Changing a nanobody against a bacterial DUF2442 domain-containing protein

Target sequence: MYRIFSGVVPMPNYLLKLYLRNGSVRFFDVKSYLKKNEFEILKDMSLFNNVCLNKFDEICWKDLNLKIDKEIVISNMY

Starting nanobody: QVQLVETGGGLVQPGGSLRLSCTASGFLSSFSFMTWYRQAPGKQRELVAVIWKEGDRTNYTDSVRGRFTISRDNTKNMVYLQMNSLKPEDTAVYYCNVSRSGSWGQGTQVTVSS

A model of the two together, with the target as the first chain:
Amino acid sequence: MYRIFSGVVPMPNYLLKLYLRNGSVRFFDVKSYLKKNEFEILKDMSLFNNVCLNKFDEICWKDLNLKIDKEIVISNMY
Amino acid sequence: QVQLVETGGGLVQPGGSLRLSCTASGFLSSFSFMTWYRQAPGKQRELVAVIWKEGDRTNYTDSVRGRFTISRDNTKNMVYLQMNSLKPEDTAVYYCNVSRSGSWGQGTQVTVSS
């Protein structure tokens, strides 16, 4: 099982700070997802801040059963 | 601005059941999701349940999963929370909310005590 991420930290303005196992740091902007009906609930910052990584390197909000595919995050992080 | 009215709270013994109801100004079919939150004295308001308009998909916080059921009835413009197997730790003021709401209702008190 190949893992790329070692951590995720919620930042202001719906940004996620991503720590990679190679030691680099990247960012992923969630704002485009907030336009999607199922993700709109994350506009509540207290819910957005409860983000985690699962064992498949997916970005998750487990209390909402929401996740963002690893490949999408990798393709759009900067 | 969305007005929210919660009803159905009360005093109940452990193991009992209650059904909470919520009305919102405007049509429920226009909201992407509807939620129930609760707030115990001295604690932060916490999510309890969510129902999304698409597919009527639901999710629950772990402490209530299997005991509570969120549902909606668009023809009556109502959101419900069926609460079974109630425990003292479920004691709180319960609030409903809807997508794009900027406000909270008064909530409805649920008290579970022996």
């Amino acid at each position: 099982m190949y893992r790329i991420f070692s951590g995720v930290v919620p930042m202001p303005n719906y940004l996620l700070k991503l720590y990679l196992r190679n030691g680099s740091v990247r960012f992923f902007d969630v704002k485009s997802y907030l336009k999607k009906n199922e993700f709109e609930i994350l506009k509540d910052m207290s819910l957005f801040n409860n983000v985690c990584l699962n064992k498949f390197d997916e970005i998750c909000w487990k209390d909402l059963n929401l996740k963002i595919d690893k490949e999408i995050v990798i393709s759009n992080m900067y | 601005q969305v007005q929210l009215v919660e009803t159905g709270g009360g005093l109940v013994q452990p193991g009992g059941s209650l059904r909470l109801s919520c009305t919102a100004s405007g049509f429920l079919s226009s909201f992407s999701f509807m939620t129930w939150y609760r707030q115990a004295p001295g604690k932060q308001r916490e999510l309890v349940a969510v129902i999304w308009k698409e597919g009527d998909r639901t999710n629950y916080t772990d402490s209530v999963r299997g005991r509570f059921t969120i549902s909606r009835d668009n023809t009556k413009n109502m959101v419900y929370l069926q609460m079974n197997s109630l425990k003292p730790e479920d004691t709180a003021v319960y609030y409903c909310n809807v997508s794009r709401s900027g406000s909270w209702g008064q909530g409805t008190q649920v008290t579970v005590s022996s």

The site on this DUF2442 protein was mostly helical, with a short stretch of strand at N65 and L66. It combined hydrophobic side chains (I41, L47, L64, L66) with acidic ones (E38, E40, D44, D63). Numbering is sequential along each chain, with no antibody scheme applied.

In the starting nanobody, CDR1 residues S32 and F33 lay against target N37, E40 and I41. In CDR2, V50 touched target I41, W52 rested on target E38, L64 and L66, R57 formed a salt bridge with target E38, and N59 met the target stretch from K62 to N65. From the framework, Y37 hydrogen-bonded to target D44, and binder L47 contacted target L47 and L64.

All structures and binding effects here are a prediction model's presumably sensible guesses, and none was measured. Each variant was made from, and compared with, the best design up to that point, called the incumbent.

1. R57→K, in CDR2, left predicted binding essentially unchanged. Lysine kept the positive charge and formed the same salt bridge with target E38, so the arginine's guanidinium group did not seem essential. Elsewhere, binder S32 lost its packing against target N37. The starting design remained the incumbent.

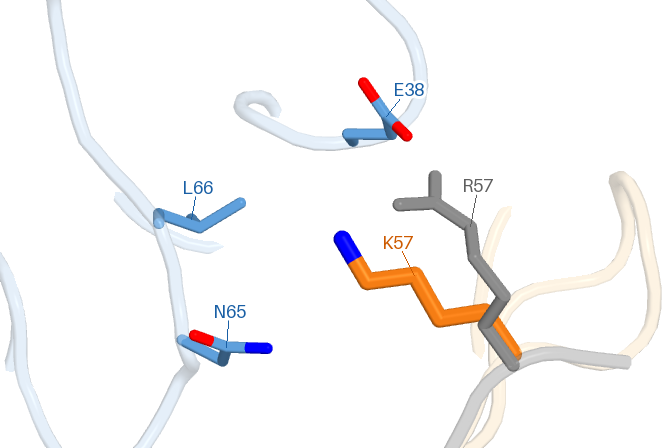
R57→K with target E38, N65 and L66, showing the old side chain in gray, the new one in orange and the target residues in blue. Only one of the repeated predictions is pictured each time, with dashes for its possible hydrogen bonds; the text follows the consensus of the predictions, so the two can differ.

2. With R57→L, predicted binding was greatly reduced. Leucine could offer target E38 neither a charge nor a hydrogen bond, which suggested that this position preferred a polar side chain. The variant had no reliably modelled pose, so there were no new contacts to check that against, and R57 stayed.

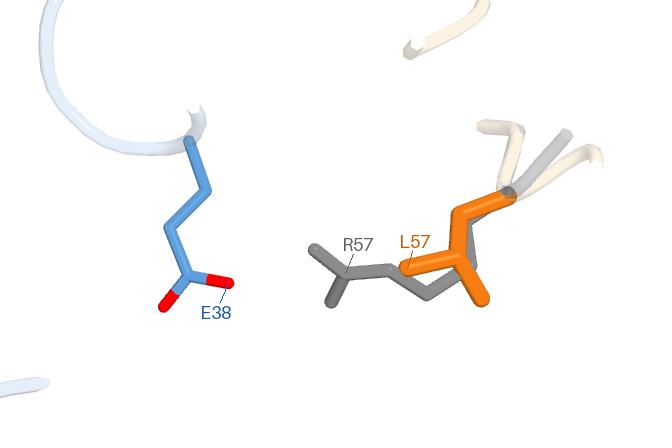
R57→L beside target E38, with the variant overlaid on the earlier design's pose.

3. N59→G, in CDR2, greatly improved predicted binding. The asparagine had hydrogen-bonded to the backbone of target K62 and D63 and rested against L64 and N65, whereas glycine only grazed that stretch. However, binder Y60 gained a backbone-to-backbone hydrogen bond with target D63, binder T61 also bonded to D63, and binder V50 reached target L64. Removing the side chain probably let the two chains settle closer, which apparently outweighed losing the salt bridge from binder R57 to target E38. This variant became the incumbent.

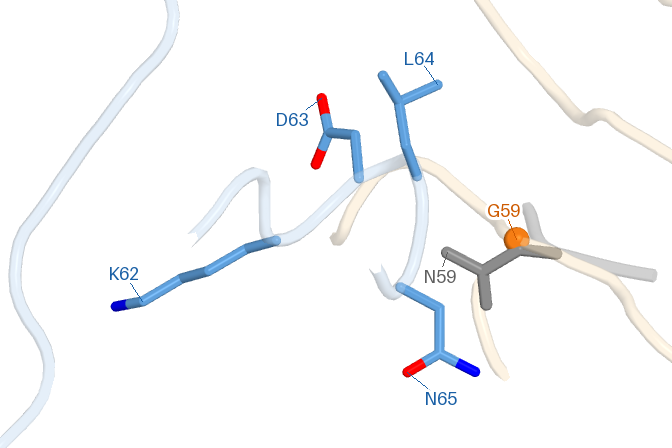
N59→G alongside target K62, D63, L64 and N65.

4. After W52→Y, also in CDR2, predicted binding was improved. Tyrosine covered target E38, L64 and L66 as tryptophan had, but the hydrogen bond moved from the backbone of E38 to that of L64. Binder R57 also regained its salt bridge with target E38 and came to lie against N65. The smaller ring, tipped with a hydroxyl, may have fitted this surface better. Y52 was carried forward with G59.

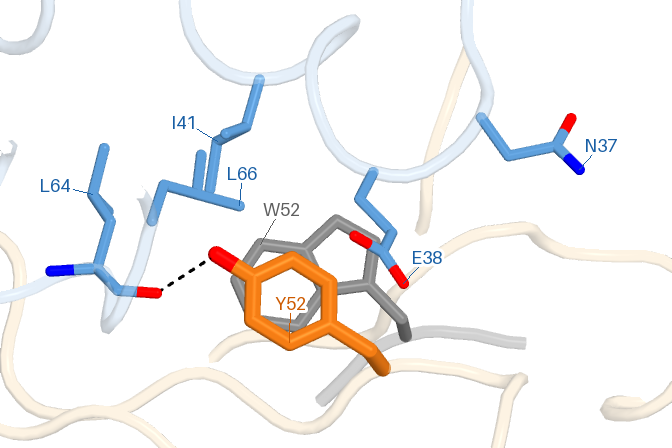
W52→Y among target N37, E38, I41, L64 and L66.

5. Y52→N produced a large reduction in predicted binding. No trustworthy pose emerged, so the explanation rested on chemistry alone. Asparagine can form hydrogen bonds, but it was probably too short and polar to replace a ring lying across target L64 and L66. The incumbent kept Y52.

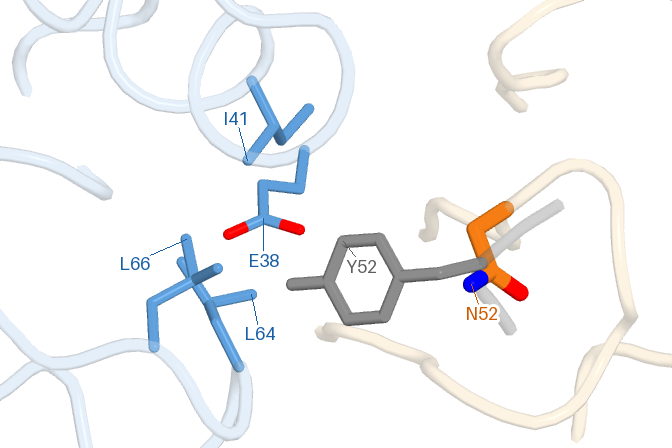
Y52→N with target E38, I41, L64 and L66.

6. For F33→P + R57→D + G59→H, spanning CDR1 and CDR2, predicted binding was sharply reduced. The nanobody adopted a different pose, with P33 brushing target S75 and M77, D57 paired with target R26, and H59 against target I4 and I74. In the original pose, these changes would have taken a ring off target I41, put an acid near E38 and restored bulk at binder position 59. Any of them could have contributed, and none was kept.

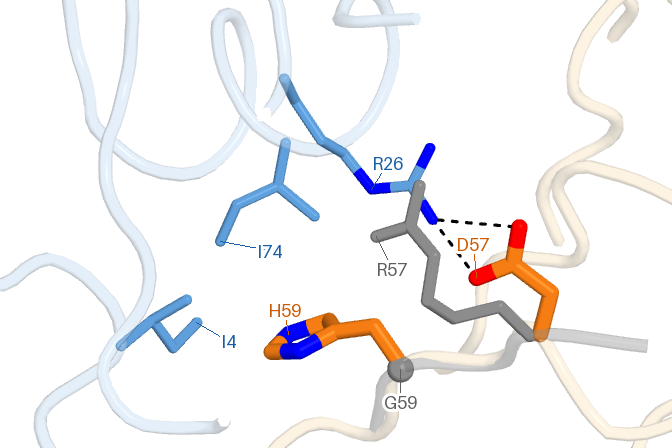
R57→D and G59→H with target I4, R26 and I74, the earlier binder overlaid on the variant's pose.

7. F33→A, in CDR1, reduced predicted binding and was discarded. The phenyl ring had covered target E40 and I41, while alanine's methyl group hardly reached I41. Binder V50 lost its contact with that isoleucine too, so the likely cost was poorer burial of a hydrophobic part of the site.

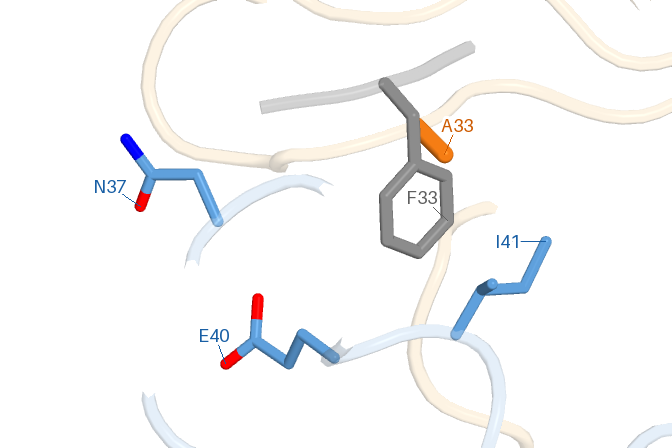
F33→A next to target N37, E40 and I41.

8. When V50→A was tried in CDR2, predicted binding was greatly reduced. Valine had spanned target I41 and L64, and alanine kept only a marginal contact with I41. Binder Y52 also lost its packing against target L64 and L66, as did binder R57 against target N65. The valine therefore seemed to support its neighbours' contacts as well as its own, and it was retained.

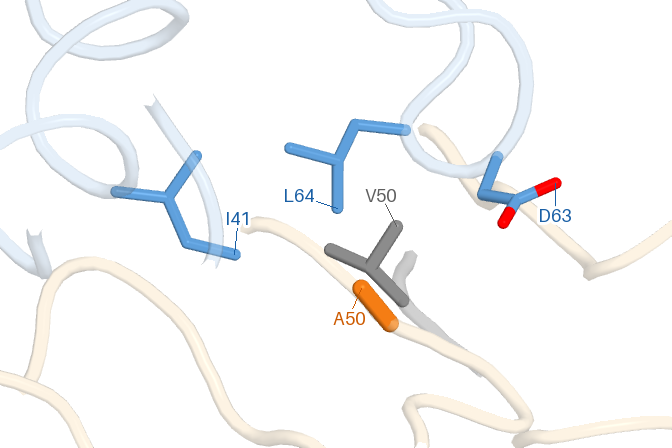
V50→A with target I41, D63 and L64.

9. S99→P, in CDR3, made no appreciable difference to predicted binding. Both residues only skimmed target E40, which probably explained why even a rigid proline was tolerated. Binder S32 exchanged its hydrogen bond to target E40 for one to the backbone of N37. The incumbent stood.

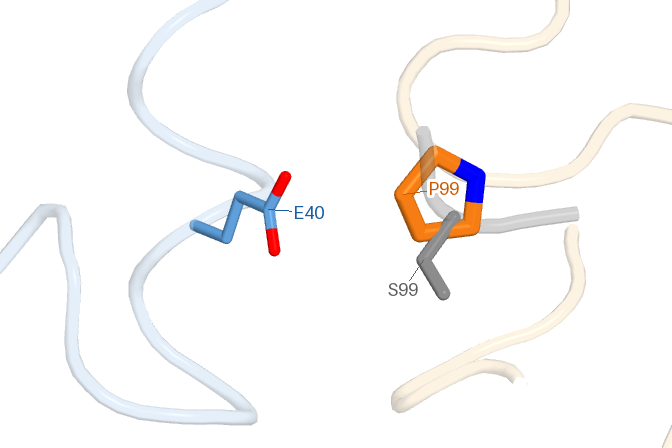
S99→P near target E40.

10. With R100→K, also in CDR3, predicted binding stayed about the same. Arginine had formed a salt bridge with target E40, whereas lysine scarcely met it. That ion pair apparently contributed little, as often happens where water competes for the charges. The change was not adopted.

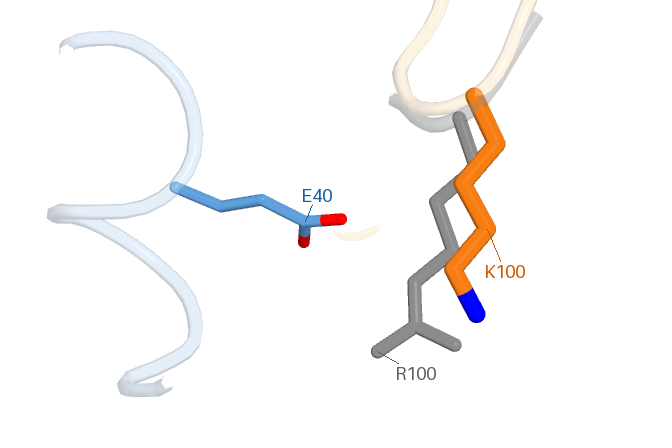
R100→K near target E40.

11. F33→V led to reduced predicted binding. Valine still contacted target I41, but its other partner was E38 instead of E40. Binder S32 lost its hydrogen bond to target E40, and binder V50 came off target I41. Together with the alanine result, this suggested that position 33 needed the reach or flat face of a ring, beyond simple hydrophobicity. F33 stayed in place.

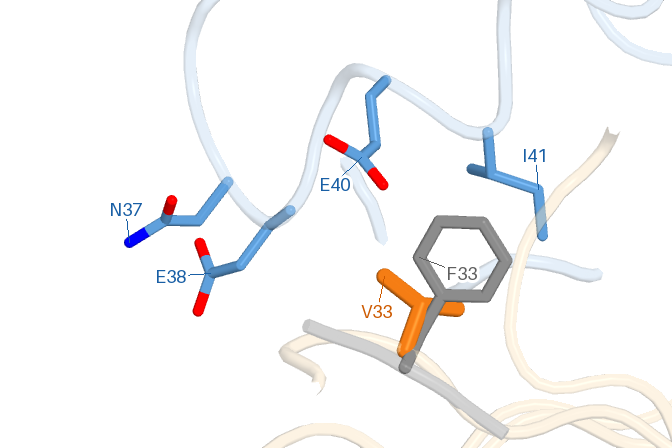
F33→V among target N37, E38, E40 and I41.

12. Y52→H reduced predicted binding. Histidine preserved the hydrogen bond to the backbone of target L64 and the contact with L66, but gave up the packing against E38 and L64. A new hydrogen bond from binder S32 to target N37 did not compensate. The smaller, more polar ring presumably covered too little of the patch, and tyrosine was kept.

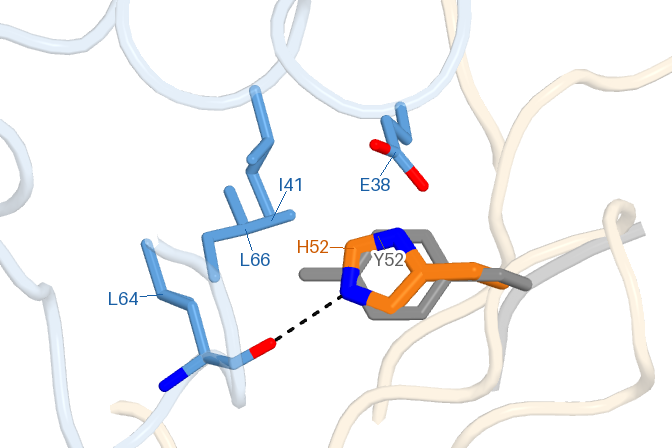
Y52→H with target E38, I41, L64 and L66.

13. For F33→Y + R57→H + R100→H, one change in each CDR, predicted binding was improved. Y33 lay on target E40 and I41 just as phenylalanine had. H57 replaced the salt bridge to target E38 with packing, while still resting against N65 and bonding to its backbone. H100 traded the salt bridge to target E40 for a hydrogen bond and packing. Polar rings thus seemed able to stand in for these ion pairs, although no single change could be credited. All three entered the incumbent.

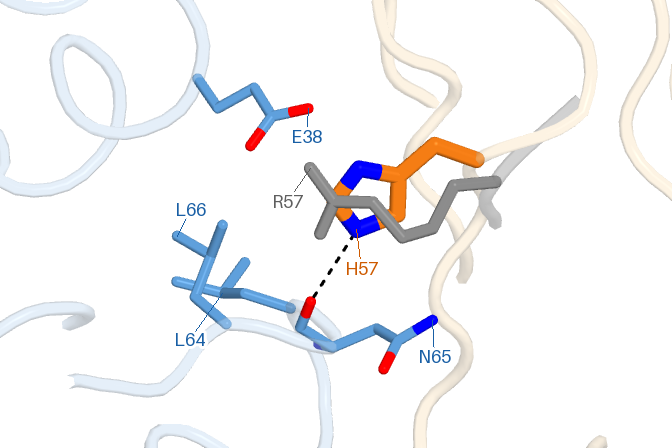
R57→H with target E38, L64, N65 and L66.

14. After S32→D, in CDR1, predicted binding was much reduced. Aspartate still touched target N37, but it placed a negative charge beside E40, where serine had made a hydrogen bond. Swapping that bond for repulsion between two carboxylates was the likely cause, and S32 was retained.

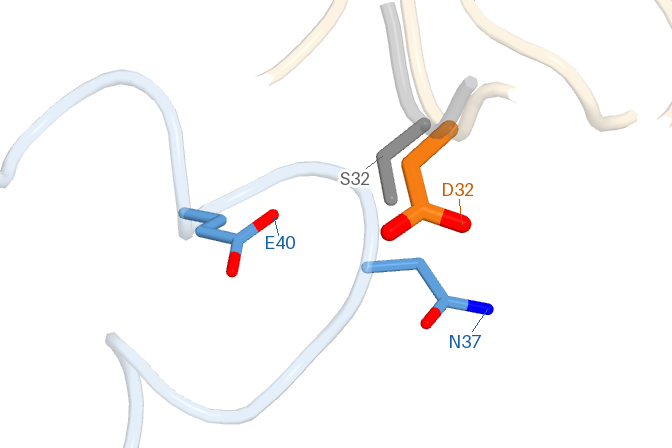
S32→D beside target N37 and E40.

15. H57→V gave reduced predicted binding. Histidine had contacted target E38 and N65 and bonded to the N65 backbone, while valine made only glancing contact with N65. As with leucine earlier, an aliphatic side chain appeared poorly suited to these polar partners. The incumbent kept H57.

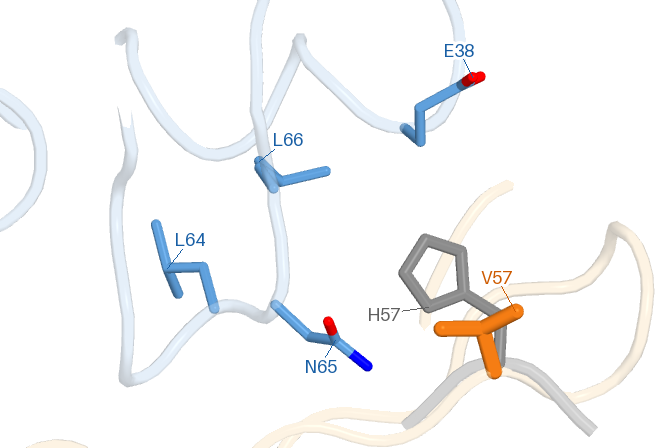
H57→V with target E38, L64, N65 and L66.

16. T35→F, in CDR1, greatly reduced predicted binding and was dropped. Threonine had only just reached target I41, and the variant could not be placed with confidence, so contacts did not explain the result. One possibility was that a large ring had no room so close to where binder Y33 and V50 met that isoleucine.

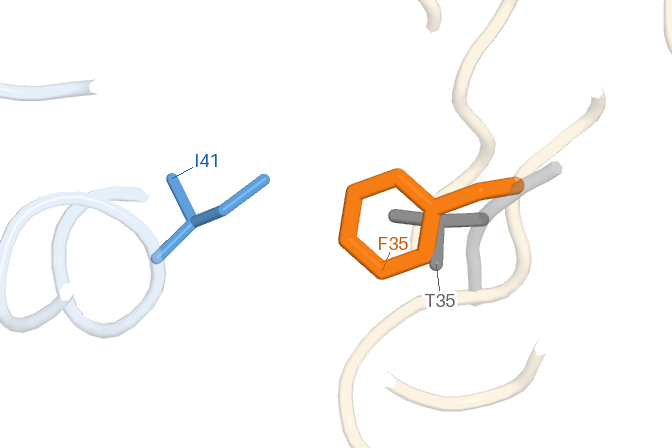
T35→F near target I41.

The best design overall was variant 13, which carried F33→Y + W52→Y + R57→H + N59→G + R100→H. Its predicted binding was greatly improved over the start, and its interface was modelled with confidence.

Final nanobody: QVQLVETGGGLVQPGGSLRLSCTASGFLSSFSYMTWYRQAPGKQRELVAVIYKEGDHTGYTDSVRGRFTISRDNTKNMVYLQMNSLKPEDTAVYYCNVSHSGSWGQGTQVTVSS

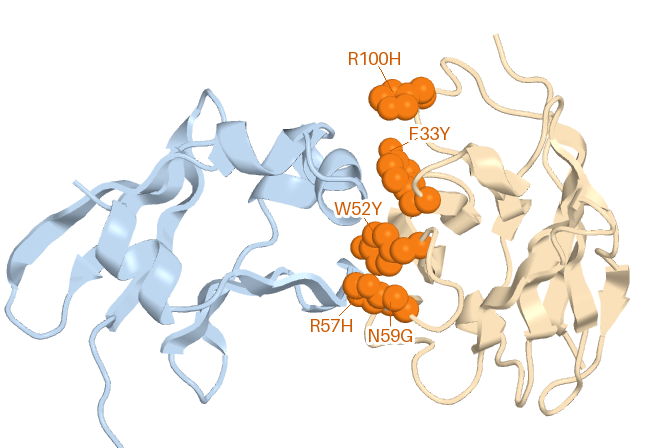
The whole final complex, with the target in pale blue, the binder in pale orange and the side chains that differ from the start as orange spheres.

For this target, the predictions favored covering I41, L64 and L66 with binder positions 33, 50 and 52. That meant an aromatic ring at 33, valine at 50, and tyrosine at 52, where it could also bond to the target backbone. They favored glycine at binder 59, apparently because it let framework Y60 and T61 hydrogen-bond to target D63. Around this core, they preferred polar partners for the target's acids: serine at 32 facing E40, and histidine, arginine or lysine at 57 facing E38. Salt bridges seemed optional, and binder positions 99 and 100 tolerated the changes tried.

The predictions argued against small side chains at binder 33, 50 or 52, aliphatic ones at 57, a bulky ring at 35, and a negative charge at 32, next to target E40.